Interviewer: Which surface of the target does this nanobody cover?

Designer: It covers a patch of Helicobacter pylori GTP cyclohydrolase 1 where a beta strand lies beside the C-terminal helix. The structures are computed rather than measured, and every verdict on binding is a prediction drawn from a modelled interface.

Interviewer: The target sequence is: MENFFNQFFENIGEDKNREGLKETPKRVQELWKFLYKGYKEDPRVALKSAYFQGVCDEMIVAQNIEFYSTCEHHLLPFLGNISLGYIPKEKIVGISAIAKLIEIYSKRLQIQERLTTQITETFDEIIEPRGVIVVCEAKHLCMSMQGVQKQNAIIKTSVLRGLFKKDPKTRAEFMQLLKS

The starting nanobody is: EVQLVESGGGVVQPGGSLRLSCAASGFTDTPPIDYWYRQAAGIERELIASIFSGGSKLYVDSVKGRFTISRDNSENTMYLQMNSLRAEDTGLYYCARKVVRYRGNIKILNSSLEYWGQGTLVTVSS

Co-folded model of the target and the binder:
Amino acid sequence: MENFFNQFFENIGEDKNREGLKETPKRVQELWKFLYKGYKEDPRVALKSAYFQGVCDEMIVAQNIEFYSTCEHHLLPFLGNISLGYIPKEKIVGISAIAKLIEIYSKRLQIQERLTTQITETFDEIIEPRGVIVVCEAKHLCMSMQGVQKQNAIIKTSVLRGLFKKDPKTRAEFMQLLKS
Amino acid sequence: EVQLVESGGGVVQPGGSLRLSCAASGFTDTPPIDYWYRQAAGIERELIASIFSGGSKLYVDSVKGRFTISRDNSENTMYLQMNSLRAEDTGLYYCARKVVRYRGNIKILNSSLEYWGQGTLVTVSS
Repeated sequence: MENFFNQFFENIGEDKNREGLKETPKRVQELWKFLYKGYKEDPRVALKSAYFQGVCDEMIVAQNIEFYSTCEHHLLPFLGNISLGYIPKEKIVGISAIAKLIEIYSKRLQIQERLTTQITETFDEIIEPRGVIVVCEAKHLCMSMQGVQKQNAIIKTSVLRGLFKKDPKTRAEFMQLLKS
Repeated sequence: EVQLVESGGGVVQPGGSLRLSCAASGFTDTPPIDYWYRQAAGIERELIASIFSGGSKLYVDSVKGRFTISRDNSENTMYLQMNSLRAEDTGLYYCARKVVRYRGNIKILNSSLEYWGQGTLVTVSS
């Protein structure tokens, strides 16, 4: 890894021996371990260990769970909020398990649609709800930092299964809860 | 004790108008989702309009453009303005409400409607 950072500094025109860069390779390597630790964790195991048996006829909404991820196109950040709603059949999940599921997938190289899809499909597979919907809202720093239109754009993606796909009333109720 | 009470029903000729009211009492400061349902004789109750806490409104196709749902939060009262009434609009009209419960950052909404009024009769006849 030291040779990689030396080549990087040379390629961008920096002085690799500058005092401020002396510890940078070590700091970046430790940061990468944290930012991409989601590759080392199994999201299915995280959900299986954290649900309870429960029967209820209610929509449960976990809203505005903050996330930070890395766009695979340029290795630049995108960040925002994920909201998840579901209607349980036999399994109920706490907010900490939902947050952990989001963390595992977001701490990887990603695109926003795949991140949204992976969260939804894993939740649907393991929790087996009557329906699940995931909405992701994110700001992409690659748009700002590459000299493209420097608006404060928010990119939204959503994936839905079961009752949220089949029943417009259920979907509308969820979307209104997000606005309050 | 929570309560919903409808009023404003009556007999009207085709093409006429009525304004229904639904007074809500006993509810806490939780954001509501309010609904109008109607029930013709021998038919299941059908949803016709919804109004959400943020003011967004939804209508079924059969009433879109003719009916307007609204809410006066200061009076805890919901309204249904019915214009261009037709014979098939005859029925018993109910207001209903869902309330959002909170558990930390989790919002919980009952899938079925918990609170119903007694109904007010609308008859459209020539």

Numbering is sequential along each chain, with no antibody scheme. The best design so far serves as the parent sequence.

The binder's Ile33, in CDR1, rests against target Glu173. Its Lys107, in CDR3, pairs backbones with target Val61 and hydrogen-bonds to Gln63, Ser180 and the Leu177 backbone. Tell me if Ile33Leu with Lys107Pro compromises binding.

Designer: Yes, predicted binding is severely compromised, and the variant cannot be reliably placed on the target. Proline lacks both the backbone NH used in strand pairing and lysine's reach, so it is a plausible culprit, but the two replacements aren't separated.

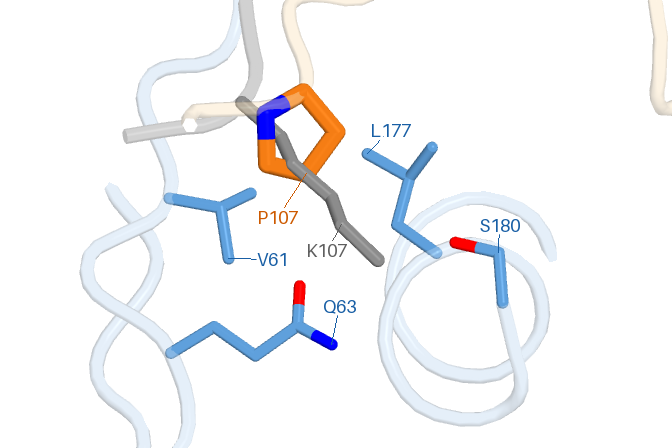
Lys107Pro is shown with the old side chain gray, the new one orange, and target Val61, Gln63, Leu177 and Ser180 blue. Dashes in these pictures mark polar contacts in a single prediction; the discussion ignores those that don't recur across predictions.

Interviewer: Tyr35, in CDR1, hydrogen-bonds to target Glu173. Would the Tyr35Met variant be a stronger or a weaker candidate?

Designer: Far weaker, the prediction suggests, with no dependable bound arrangement. Methionine has no hydroxyl to offer the carboxylate, which may explain it.

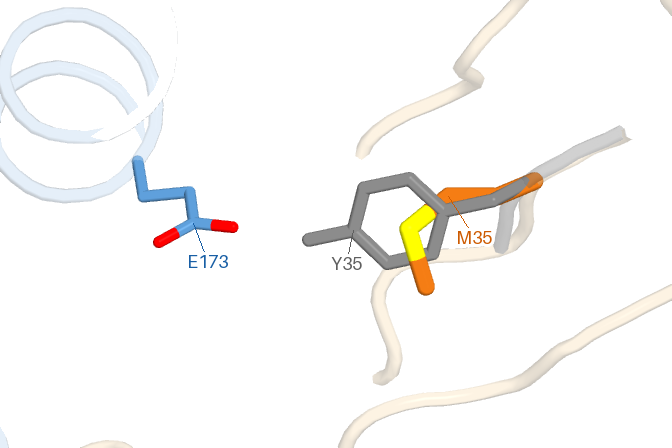
Tyr35Met is laid onto the earlier design's pose beside target Glu173.

Interviewer: Ser111, in CDR3, touches target Asp57, and their backbones share a hydrogen bond. Does Ser111Leu make this a weaker binder?

Designer: No, a stronger one by prediction, and it becomes the parent sequence. Leucine keeps those contacts and also reaches target Glu58 and Ile87. The extra buried surface probably outweighs a contact lost between binder Phe52 and target Ala172.

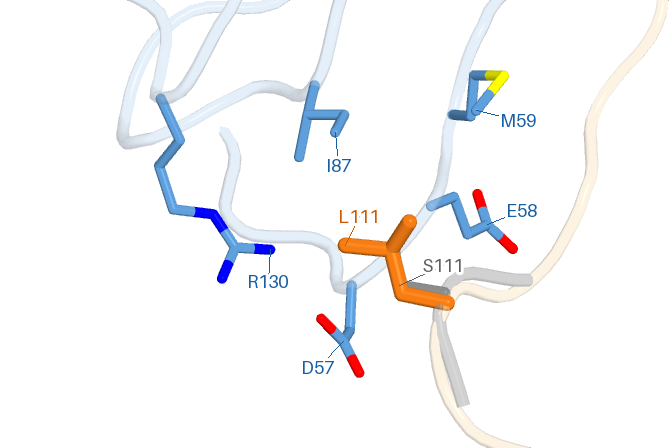
Ser111Leu appears with target Asp57, Glu58, Met59, Ile87 and Arg130.

Interviewer: Binder Tyr35 still bonds to target Glu173. True or false: with Leu111 in place, Tyr35Met would favor binding.

Designer: False; it is expected to disfavor binding. Methionine makes no lasting contact. Binder Asn110 and Ser112 now meet target Glu58 and Asp57 respectively, but apparently cannot make up for the hydrogen bond.

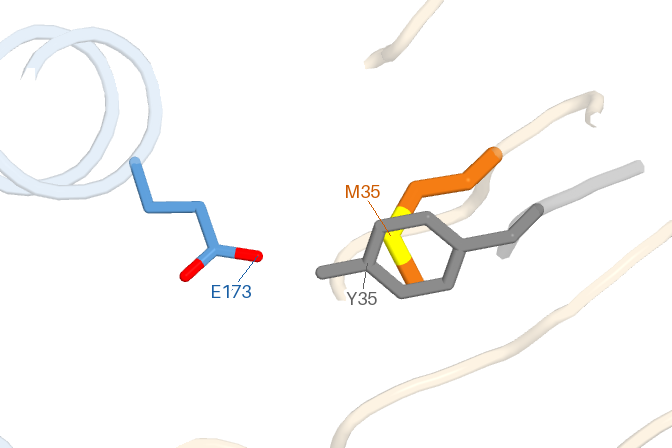
Tyr35Met is shown near target Glu173.

Interviewer: Leu109, in CDR3, pairs backbones with target Met59 and lies against Glu173 and Leu177. Tell me if Leu109Lys compromises binding.

Designer: Yes, badly in the model, which finds no convincing placement. Although target Glu173 could complement a lysine, this side chain sits between strand and helix, where burying a charge is probably costly.

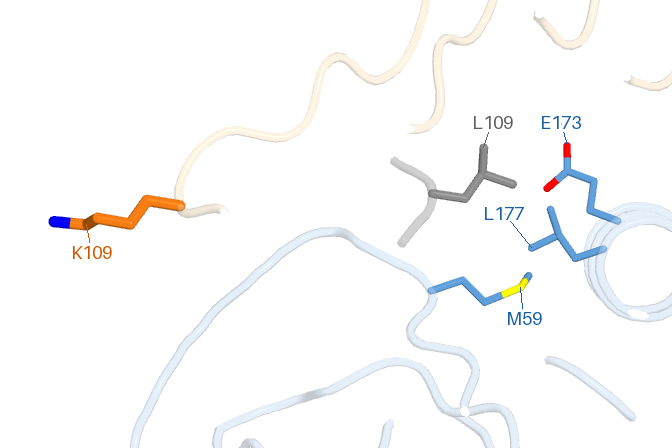
Leu109Lys is overlaid on the earlier design's pose with target Met59, Glu173 and Leu177.

Interviewer: The binder's Leu58, in CDR2, only grazes target Ala172 and Gln176. Would Leu58Tyr give a stronger or a weaker candidate?

Designer: Stronger, it seems from the prediction, so Tyr58 joins the parent sequence. It settles against target Ala172, and the larger ring likely spans a gap that leucine leaves open.

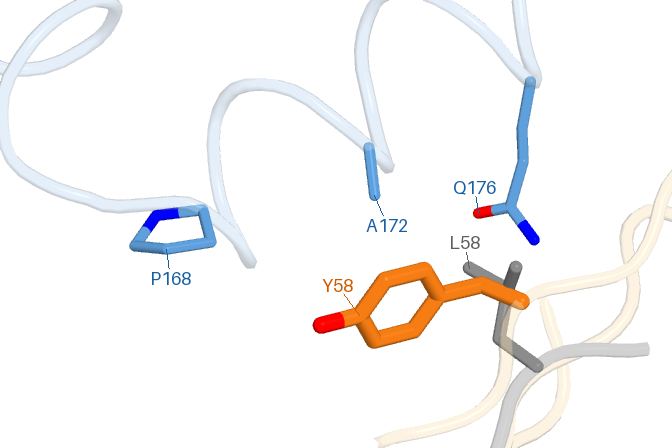
Leu58Tyr appears with target Pro168, Ala172 and Gln176.

Interviewer: Here binder Lys107 bonds to target Gln63 and the backbones of Val61 and Leu177. Does Lys107His make the binder weaker?

Designer: Yes, it is predicted to be weaker. Histidine keeps the bonds to Val61 and Gln63 but loses the one to Leu177, while binder Leu111 gains contact with target Met59. Being shorter and mostly neutral, histidine may be less able to bridge strand and helix.

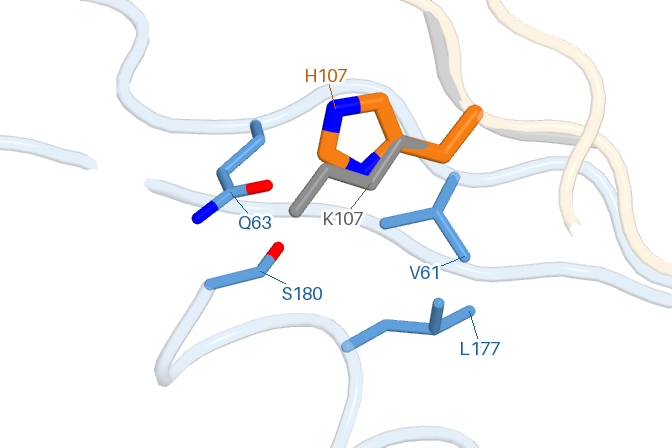
Lys107His is shown with target Val61, Gln63, Leu177 and Ser180.

Interviewer: Phe52, in CDR2, leans on target Gln176 and Leu177. True or false: relative to the parent sequence, Phe52Asn would favor binding.

Designer: False; modelled binding declines. Asparagine bonds to the backbone of target Gln176 and touches Ser180, and binder Lys107 and Ser112 gain hydrogen bonds too. The small side chain may cover too little of the helix for those bonds to compensate.

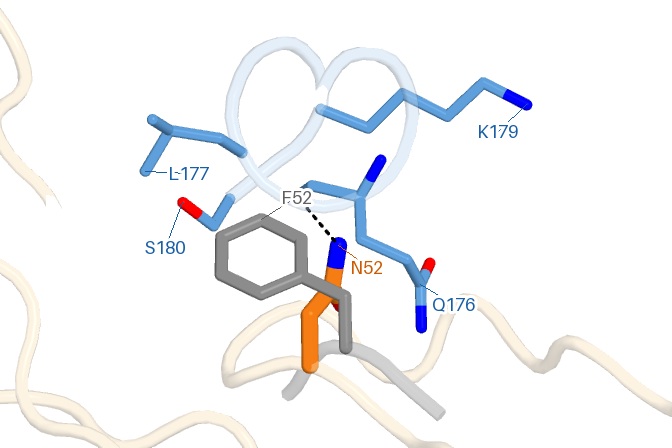
Phe52Asn appears with target Gln176, Leu177, Lys179 and Ser180.

Interviewer: Ile51, in CDR2, just brushes target Gln176, while Ile106, in CDR3, sits against target Ala62 and Ile95. Tell me if Ile51Lys with Ile106Pro compromises binding.

Designer: Yes, the predicted loss is large, and no trustworthy complex emerges. Proline could distort the CDR3 strand, or lysine could disturb the nanobody's own packing. The blame can't be assigned to either alone.

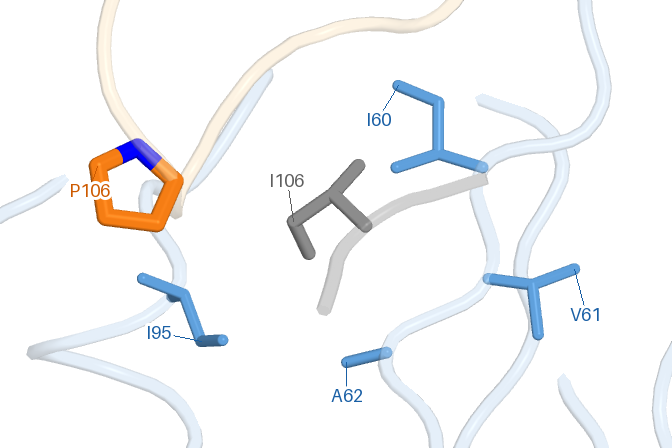
Ile106Pro is laid onto the earlier design's pose with target Ile60, Val61, Ala62 and Ile95.

Interviewer: Pro32, in CDR1, has no consistent contact with the target. Would the Pro32Phe variant be stronger or weaker?

Designer: Stronger, as computed, and it is carried forward. Phenylalanine makes no consistent contact either, and binder Phe52 loses touch with target Leu177, so the contacts don't explain the gain.

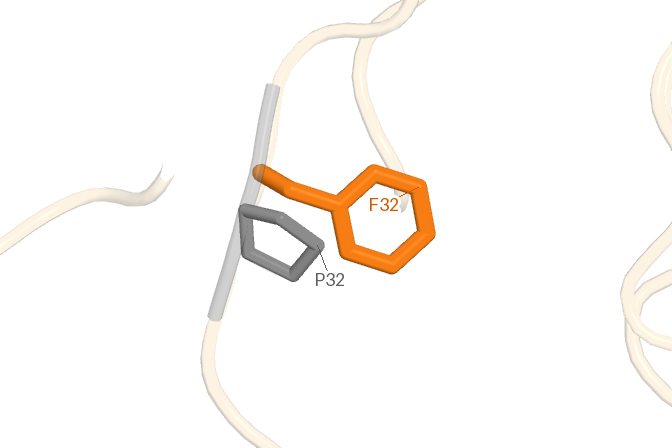
Pro32Phe is shown with no target residue close enough to draw.

Interviewer: Binder Ile51 still hardly reaches target Gln176. Does Ile51Leu weaken binding?

Designer: No, predicted binding is about unchanged, and the parent sequence keeps isoleucine. Leucine skims Gln176 in the same way, though binder Tyr58 loses contact with target Pro168. Similar hydrophobic side chains seem interchangeable here.

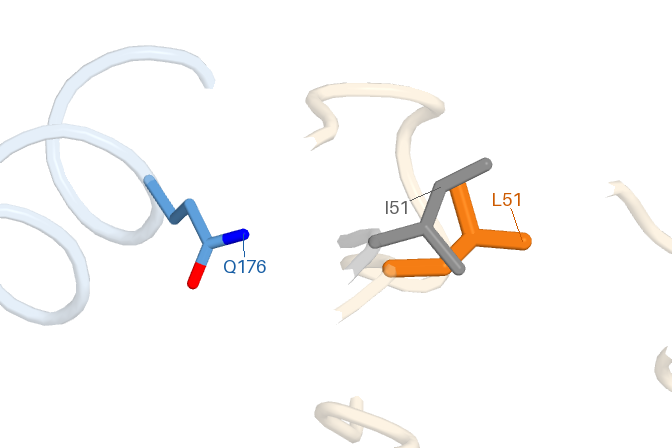
Ile51Leu appears beside target Gln176.

Interviewer: Lys98, in CDR3, forms a salt bridge with target Glu173 but sits near the positive charge of target Lys169. True or false: Lys98Gly would favor binding.

Designer: False; the model has it disfavoring binding. Glycine doesn't engage the target, and binder Leu109 loses contact with target Leu177. The salt bridge is probably worth more than the repulsion costs, and glycine may also loosen the loop.

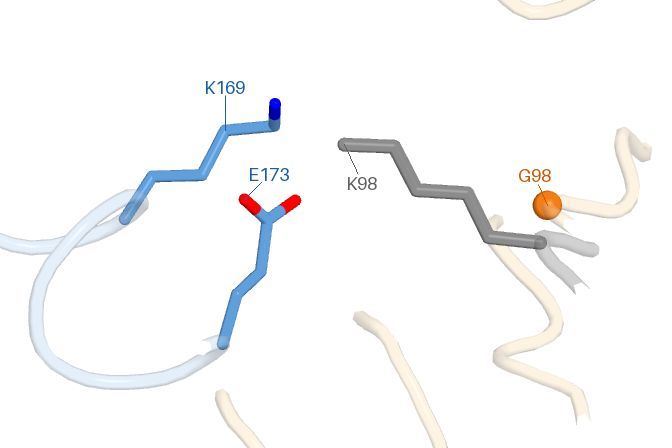
Lys98Gly is shown with target Lys169 and Glu173.

Interviewer: Asn110, in CDR3, makes only glancing contact with target Asp57 and Glu58. Tell me if Asn110Tyr compromises binding.

Designer: Yes, computed binding falls sharply. Tyrosine presses against target Glu58 and binder Ile108 reaches target Ile60, but binder Arg101 loses its salt bridge to Glu58. The ring may crowd out a charge pair that matters more than the added packing.

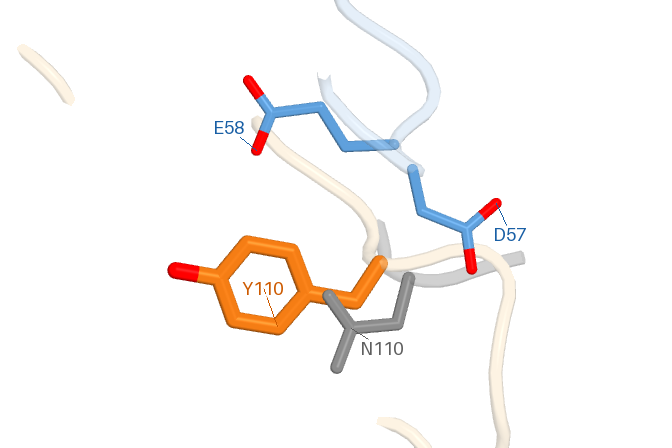
Asn110Tyr appears with target Asp57 and Glu58.

Interviewer: The parent sequence now carries Phe32, Tyr58 and Leu111, and its Tyr35 still bonds to target Glu173. Would Tyr35Met be stronger or weaker in this setting?

Designer: Much weaker, by prediction. Methionine again finds no stable partner. Binder Ser56 also loses its backbone hydrogen bond to target Gln176, and binder Tyr58 leaves target Pro168, suggesting that Tyr35 helps seat CDR2 on the helix.

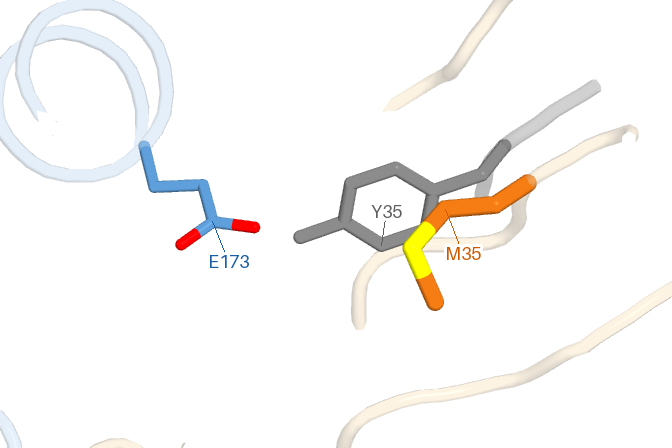
Tyr35Met is drawn beside target Glu173.

Interviewer: Binder Phe52 now lies against target Gln176 and Ser180, while Tyr102, in CDR3, has no regular contact. Do Phe52Glu and Tyr102Glu together make a weaker binder?

Designer: No, a stronger one in the model, and both enter the parent sequence. Glu52 keeps that packing and adds a hydrogen bond to Ser180, while Glu102 stays unengaged. Binder Tyr37 gains a bond to target Lys169, and binder Asn105 pairs backbones with target Gln63, although binder Leu109 leaves target Leu177. Glutamate, longer than asparagine, may combine coverage with hydrogen bonding, but neither replacement can be credited alone.

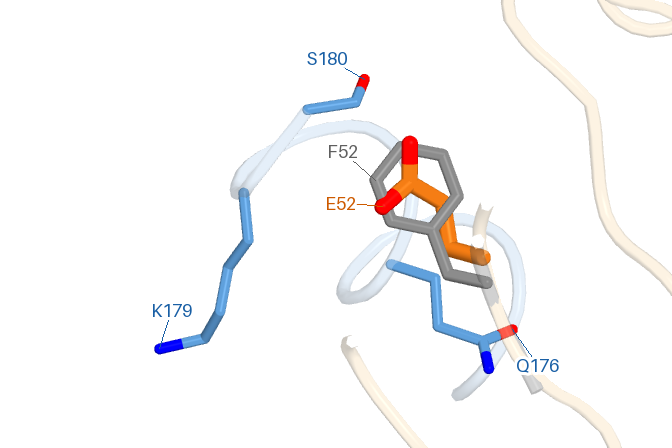
Phe52Glu appears with target Gln176, Lys179 and Ser180.

Interviewer: Binder Lys107 pairs with target Val61 and bonds to Gln63, Ser180 and the Leu177 backbone. True or false: Lys107Ala would favor binding.

Designer: False; it is predicted to disfavor binding heavily. Only the backbone bond to Val61 survives, and binder Ile33 loses contact with target Glu173. As with histidine, strand pairing seems insufficient without lysine's long, charged side chain.

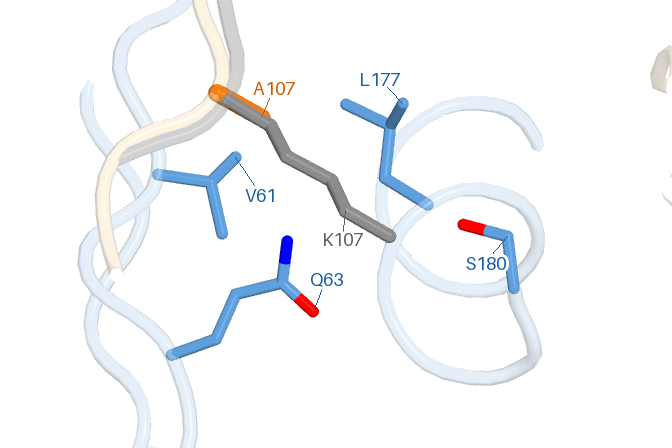
Lys107Ala is shown with target Val61, Gln63, Leu177 and Ser180.

Interviewer: Binder Tyr58 rests on target Pro168 and Ala172. Tell me if Tyr58Thr compromises binding.

Designer: Yes, binding is expected to weaken. Threonine touches target Ala172 and Gln176 but misses Pro168. Taken with the leucine result, this suggests that a broad ring suits this part of the helix.

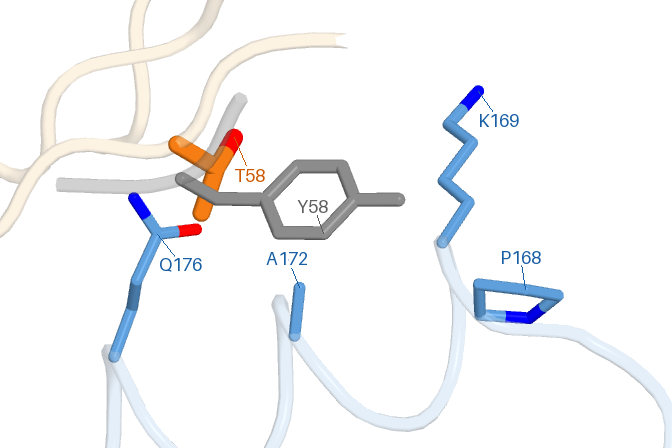
Tyr58Thr appears with target Pro168, Lys169, Ala172 and Gln176.

Interviewer: Which variant ranks highest overall?

Designer: The one combining Pro32Phe, Phe52Glu, Leu58Tyr, Tyr102Glu and Ser111Leu. Its predicted binding is far better than the starting nanobody's, and its interface is modelled with confidence.

Its sequence is: EVQLVESGGGVVQPGGSLRLSCAASGFTDTPFIDYWYRQAAGIERELIASIESGGSKYYVDSVKGRFTISRDNSENTMYLQMNSLRAEDTGLYYCARKVVRERGNIKILNLSLEYWGQGTLVTVSS

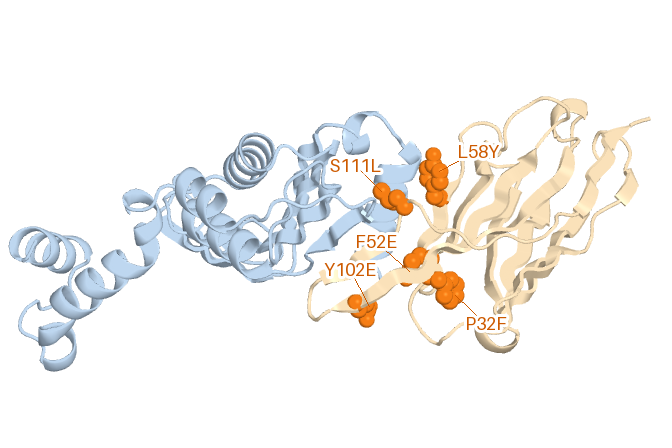
The whole final complex shows the target pale blue, the binder pale orange, and side chains that differ from the start as orange spheres.

Interviewer: What does this target want from a binder?

Designer: The predictions favor a CDR3 running along the target's strand, with binder Asn105, Lys107, Leu109 and Leu111 pairing backbones with target Gln63, Val61, Met59 and Asp57 respectively. In the binder, they favor a long, positive side chain at 107 to reach the helix end, and leucines at 109 and 111 for packing.

On the helix, they favor meeting target Glu173 with the hydroxyl of binder Tyr35 and the charge of binder Lys98, and covering target Pro168 and Ala172 with an aromatic ring at binder position 58. The binder's Glu52 and Glu102 are supported only as a pair, and its Phe32 helps for no evident reason.

They argue against methionine at binder position 35, asparagine at 52, a shorter side chain at 98 or 107, lysine at 109, and bulk at 110 that could cost binder Arg101 its salt bridge to target Glu58. Proline in the pairing strand also looks best avoided, though it appears only alongside other replacements.